# Mutating a minibinder against reverse gyrase 1

The target is the helicase ATP-binding domain of reverse gyrase 1 from Sulfurisphaera tokodaii.

Target sequence: IKRLAKSESFSLSAPTGLGKTTTLLVYSLFFSNTTLYVVPTNSLKDQICERLRNMGAKVSCNDVKEEYINVATFNRILRHYDNYVSLQPKLVIVDDSDMILKSGKTTEVMAKILGISEEIFQYAISLIRLKRILKFNEDDKELKNKIVELEYKIGSWKPFVQFLVASATLRPKGIKQQALRTLIGFEP

Starting binder: GYIKVRNKKDTKKALEIYKENYGRPVHIEFDFDPKKVSLKEMKETFAELVLLIGKFNKEKLEEEQ

Predicted complex (target, then binder):
Amino acid sequence: IKRLAKSESFSLSAPTGLGKTTTLLVYSLFFSNTTLYVVPTNSLKDQICERLRNMGAKVSCNDVKEEYINVATFNRILRHYDNYVSLQPKLVIVDDSDMILKSGKTTEVMAKILGISEEIFQYAISLIRLKRILKFNEDDKELKNKIVELEYKIGSWKPFVQFLVASATLRPKGIKQQALRTLIGFEP
Amino acid sequence: GYIKVRNKKDTKKALEIYKENYGRPVHIEFDFDPKKVSLKEMKETFAELVLLIGKFNKEKLEEEQ
Repeated sequence: IKRLAKSESFSLSAPTGLGKTTTLLVYSLFFSNTTLYVVPTNSLKDQICERLRNMGAKVSCNDVKEEYINVATFNRILRHYDNYVSLQPKLVIVDDSDMILKSGKTTEVMAKILGISEEIFQYAISLIRLKRILKFNEDDKELKNKIVELEYKIGSWKPFVQFLVASATLRPKGIKQQALRTLIGFEP
Repeated sequence: GYIKVRNKKDTKKALEIYKENYGRPVHIEFDFDPKKVSLKEMKETFAELVLLIGKFNKEKLEEEQ
């Protein structure tokens, strides 16, 4: 029986100053497979790249390379989308999802990078939309039933790519951002 | 699943819950009280749990190869 990505993906929230970046770098080295390490800024990219090289890692910071830790800003991933999707990484690390998930467009691209199918992403979007409507119609039984159905469909989703998504616990207001947070387990 | 880690003692249970949360992404919240937990313990607890999860995840990936 074939296993698809299981309890292998996780998201985390932690205060700043705990050595989050250092821990994620060690994680990527230990994983030792095709990795996409997503950062919010070129300054952090340069820092991460230098640190990985000093640790003796196989790191690529400009071109996509299989069997390497590929470090990229999210803006570079947007501009070179096909290259990064075709990389098919086994691990995606997102170091500061709060700064990356600023818009619906960036959230859509992130969902694809994390291996979330369009169908599942649309179910999650619908779920958030219906929950917002329910707040103004709390007695609507038909709406509650639709929500339960969507929760069931989403609950069957299993990622194809291991991901590790790190955040400082910001709470985005956009529907697509909330949909993504729901799918990656970020909220109870 | 959702896992809250407040101190070093939570690490073993958190890892057990992570391993049992088959087929779904897990969220781990590190919710330290700075009046009760030193910065050194926070850093050690964070690194220990995340890297133990990483060891488990790598082993699962190798089993699928």

All structures here come from a model, and the effects on binding are predicted from them, not measured.

## 1. V26T

Binder V26, in a loop just before the second strand, forms backbone hydrogen bonds with target S9 and S11. With threonine there, the variant ranks lower than the starting design, our first reference.

The bond to S9 disappears, and binder P25 and I28 lose touch with target F163 and F10, respectively. Threonine is similar in shape but more polar, and may subtly shift this stretch of backbone.

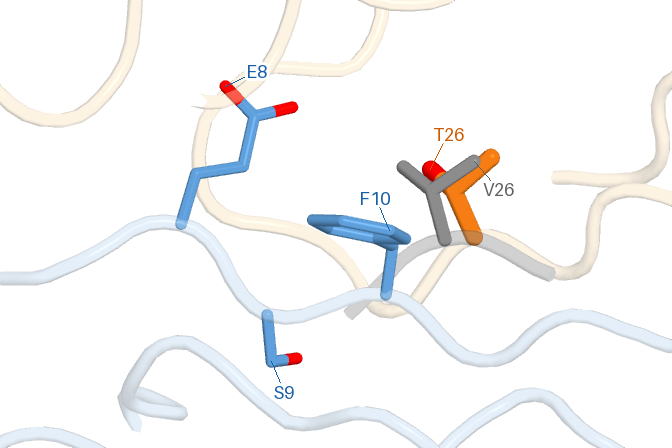
V26T beside target E8, S9 and F10, with the old side chain gray, the new one orange and target residues blue. In every panel, a dashed line is a polar contact in that particular model; the text goes by what most predictions agree on, which may be fewer bonds.

## 2. H27P + L61E

On the second strand, binder H27 hydrogen-bonds to target S11 and S13 and rests against L12, G185 and F186. Binder L61, on the second helix, touches target F31. This pair ranks far lower.

The model cannot place the variant confidently. Proline is the likelier culprit, since it lacks a backbone NH and fits poorly in strands.

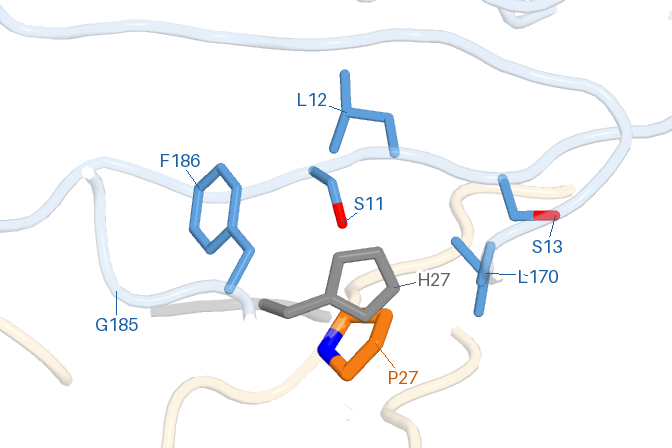
H27P with target S11, L12, S13, L170, G185 and F186.

## 3. N21K + F56M

Neither binder N21, in a loop, nor F56, on the second helix, keeps a steady contact with the target. The ranking is essentially unchanged, and the reference stays.

The replacements also stay clear of the target, which probably explains the tolerance.

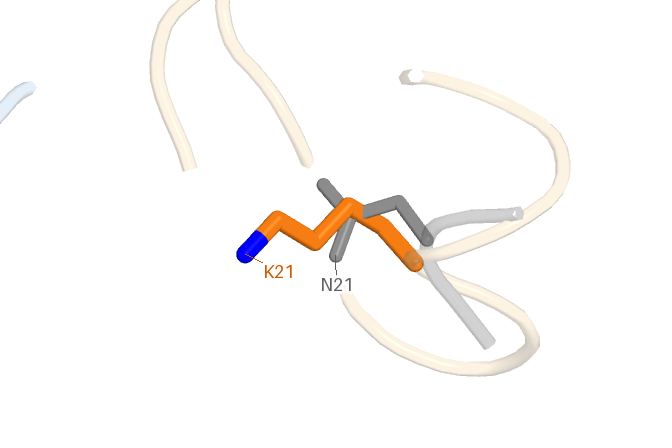
N21K, with no target residue near enough to draw.

## 4. L51A

Binder L51 reaches from the second helix to T23, V26 and Y27 on a target helix. Trimming it to alanine is expected to reduce affinity.

Alanine makes no lasting contact, and binder I28 also loses target F10. A methyl group seems too small to cover this largely nonpolar patch.

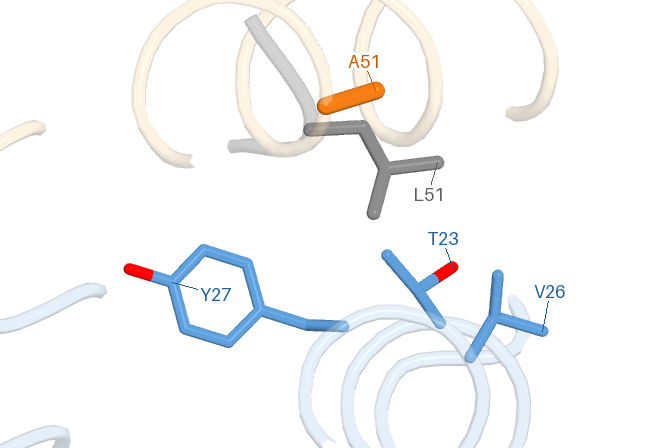
L51A facing target T23, V26 and Y27.

## 5. F30I + L61Y

Binder F30, on the second strand, pairs its backbone with target S13 and leans on A14, while binder L61 meets target F31. The variant falls far below the reference.

No reliable pose emerges. Isoleucine may fill the flat ring's space poorly, or tyrosine may crowd the helix end; this variant cannot tell us which.

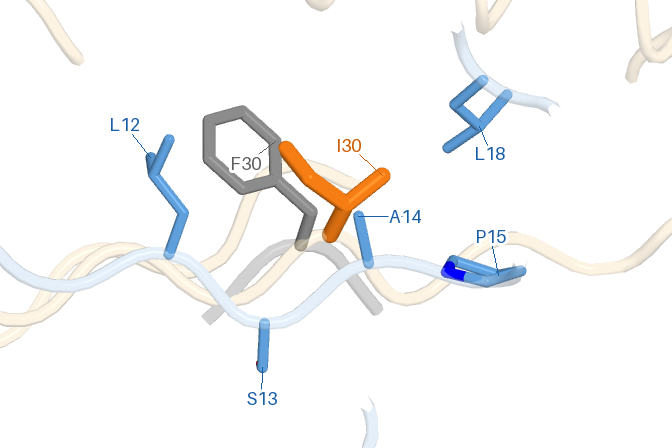
F30I near target L12, S13, A14, P15 and L18.

## 6. F30I + K55E

The same strand mutation, beside target S13 and A14, now comes with a charge reversal at binder K55, a second-helix residue lying against target F30. The result ranks much lower.

The pose is again uncertain. F30I is the shared suspect, though it is never tested alone, and glutamate may also be a poor neighbor for the target's aromatic ring.

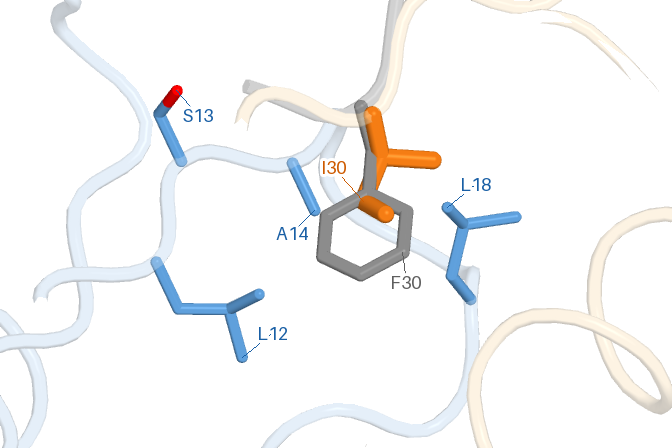
F30I alongside target L12, S13, A14 and L18.

## 7. I28V

Binder I28 pairs its backbone with target S11 and S13 and sets its side chain against F10. Valine at this strand position ranks lower.

The backbone bonds survive, but the shorter side chain touches target L12 instead of F10. Binder V50 also gains L12, while binder P25 loses target F163. Reaching F10 appears to matter even when the strands stay paired.

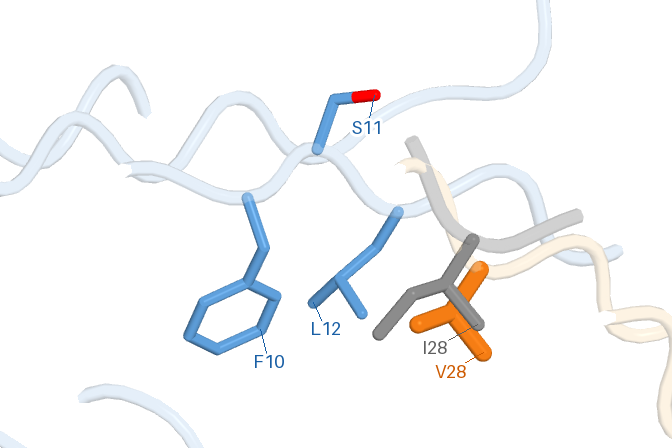
I28V with target F10, S11 and L12.

## 8. V26T + N57L

Binder V26 bonds to the backbone of target S9 and S11. Binder N57, on the second helix, hydrogen-bonds to target Y27 and the E8 backbone and touches Q162. Predicted affinity drops.

There is no dependable pose to inspect. Leucine cannot reproduce asparagine's side-chain hydrogen bonds, but V26T already ranks lower alone, so the cost of N57L is unclear.

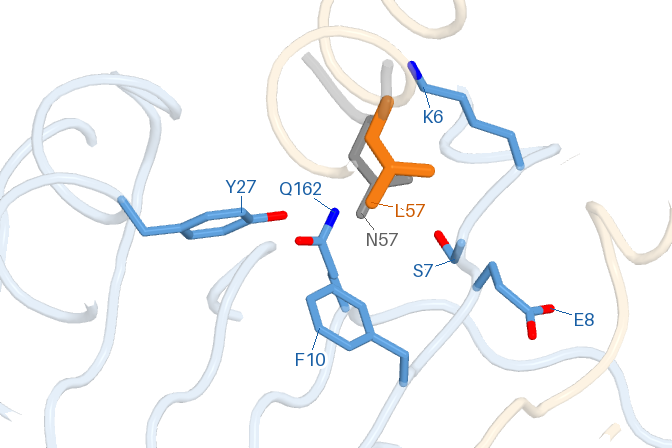
N57L amid target K6, S7, E8, F10, Y27 and Q162.

## 9. I28L + L51K

Both are hydrophobic contacts: binder I28 lies on target F10, and binder L51 on target T23, V26 and Y27. Changing them together ranks far lower.

The model settles on no trustworthy pose. Lysine would bring a charge into a mostly nonpolar patch, and leucine branches differently from isoleucine, so either could contribute.

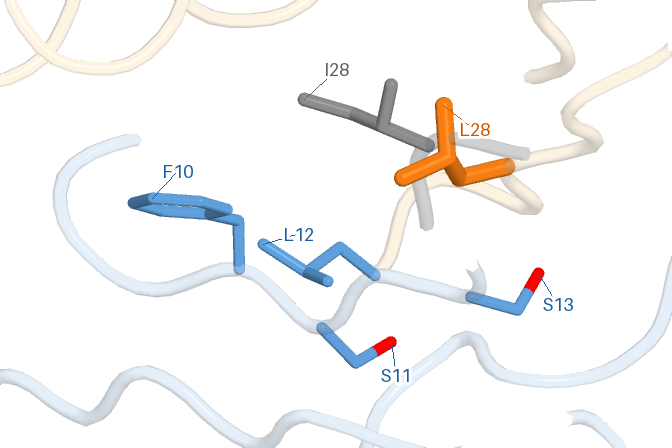
I28L laid onto the reference's pose, with target F10, S11, L12 and S13.

## 10. K55L

Binder K55 lies against the ring of target F30. Leucine here is expected to enhance affinity, and this variant becomes the reference.

L55 keeps that contact, and an uncharged, hydrophobic side chain plausibly suits the ring better. Elsewhere, binder R24 gains contact with target I154 and a hydrogen bond to the T182 backbone. Binder V26 loses its bond to target S9, so that bond looks dispensable.

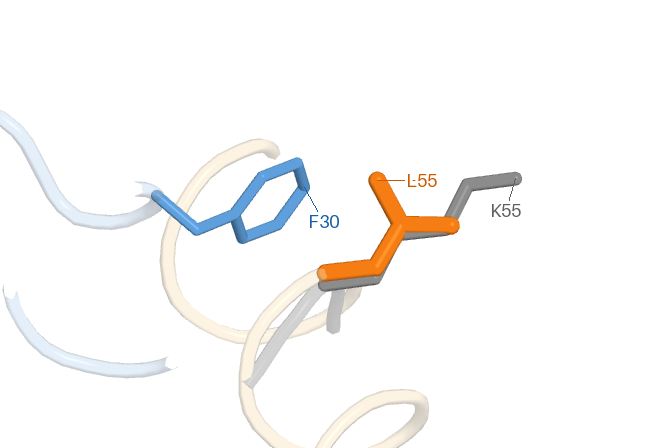
K55L next to target F30.

## 11. P25I + L51I

In the reference, binder P25 sits in a loop against target S9, W157, F163 and I184, and binder L51 covers target T23, V26 and Y27. The double mutant ranks much lower.

I25 trades target S9 for P159, and I51 trades target Y27 for F30. Binder R24 loses target I154 and T182, and new contacts elsewhere evidently do not compensate. Proline's rigidity may have positioned the loop, or the helix may dislike isoleucine's branching near the backbone.

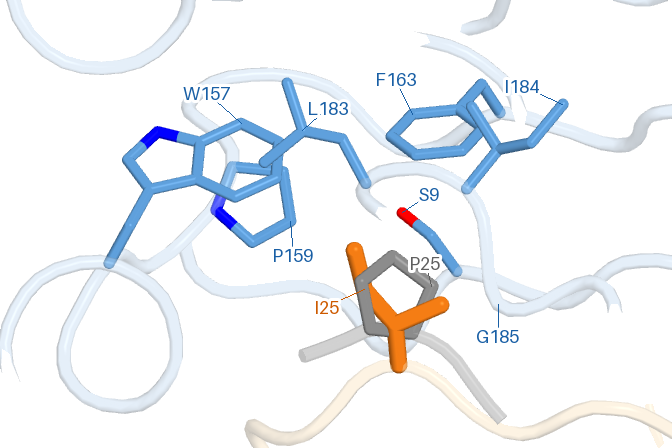
P25I among target S9, W157, P159, F163, L183, I184 and G185.

## 12. Y18F + L61E

Binder Y18, on the first helix, touches target E8 and F10 and hydrogen-bonds to the backbone of S7 and E8. Binder L61 contacts target F31. This variant ranks higher, and both mutations carry forward.

F18 keeps the packing without the hydroxyl, while E61 hydrogen-bonds to target N33. Binder R24, N57 and K60 pick up target G155, F31 and K6, respectively, though binder P25 loses target I184. A polar helix end may suit this edge of the site, but the credit cannot be divided. The result also strengthens the case against H27P in variant 2.

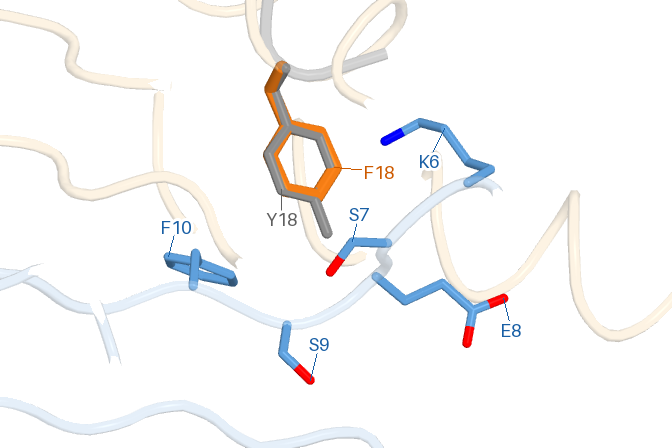
Y18F beside target K6, S7, E8, S9 and F10.

## 13. Y22R + K60L

Binder loop residue Y22 now rests on target L4 and A5. Binder K60, on the second helix, touches target K6, bonds to its backbone and forms a salt bridge with E8. The pair is predicted to enhance affinity, giving a new reference.

R22 only grazes target K158, while L60 lies against target K6 and S7. Binder N57 and E61 also gain target S7, E61 with a hydrogen bond, and binder K58 loses target F31. Closer packing on this target loop may outweigh the lost salt bridge.

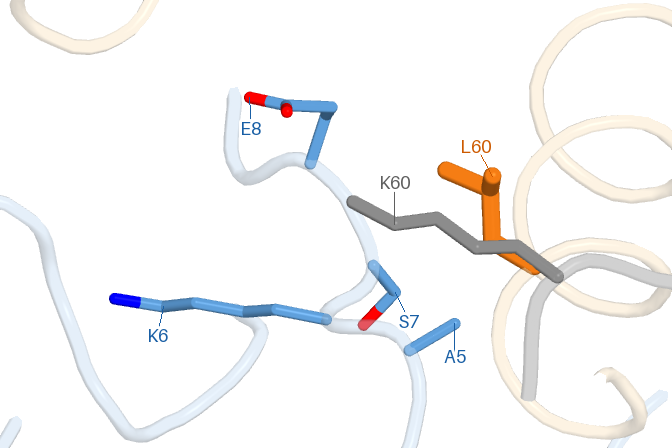
K60L with target A5, K6, S7 and E8.

## 14. R22A

Binder R22 has only its faint contact with target K158. Alanine ranks about the same, so the reference keeps arginine.

A22 has no steady target contact. The previous gain therefore probably comes from K60L, from removing the tyrosine, or from both.

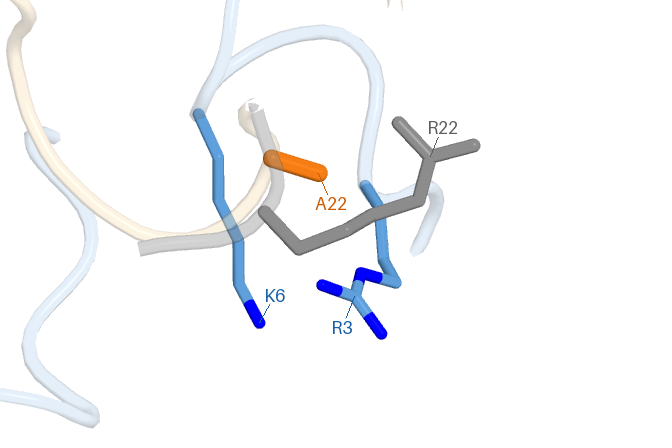
R22A near target R3 and K6.

## 15. H27Y + I28A

Binder H27 hydrogen-bonds to target S11 and S13 and touches L12, G185 and F186, while its neighbor I28 reaches target F10. Expected affinity falls sharply.

Y27 gains target E187 but loses L12 and the hydrogen bonds to the serines. A28 keeps the backbone pairing but misses F10, echoing I28V. Both losses may count, and a new salt bridge between binder R22 and target E8 does not offset them.

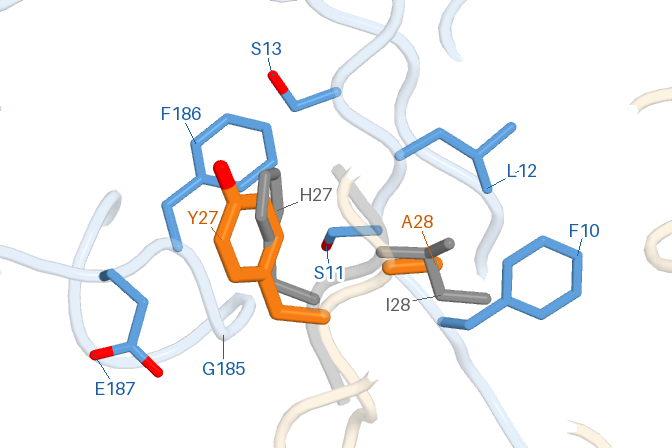
H27Y + I28A with target F10, S11, L12, S13, G185, F186 and E187.

## What this target wants from a binder

The best design is variant 13, carrying Y18F + Y22R + K55L + K60L + L61E. It ranks far higher than the start, with a confidently predicted interface.

Final binder: GYIKVRNKKDTKKALEIFKENRGRPVHIEFDFDPKKVSLKEMKETFAELVLLIGLFNKELEEEEQ

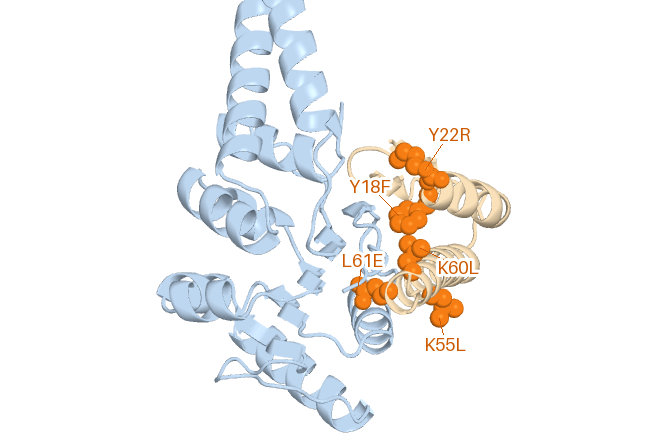
The final complex, with the target pale blue, the binder pale orange and side chains that differ from the start as orange spheres.

The predictions favor a binder strand paired with target S11 and S13. Keep valine at binder position 26 and isoleucine at 28, long enough to reach target F10. Binder P25, H27 and F30 also look worth keeping, although they were changed only in pairs.

On the second helix, the models favor leucine at binder 51 and 55, against the target helix running from T23 to F30. Binder F46, never mutated, spans target L12, A14, L18, K20 and T23. Near the helix end, the preferred combination is polar N57 and E61, bonding to target residues including N33 and Q162, with L60 against target K6 and S7.

Binder positions 21, 22 and 56 appear more forgiving. Avoid shrinking the side chains at 28 and 51, and be wary of proline in the pairing strand or charge on the hydrophobic face of the helix.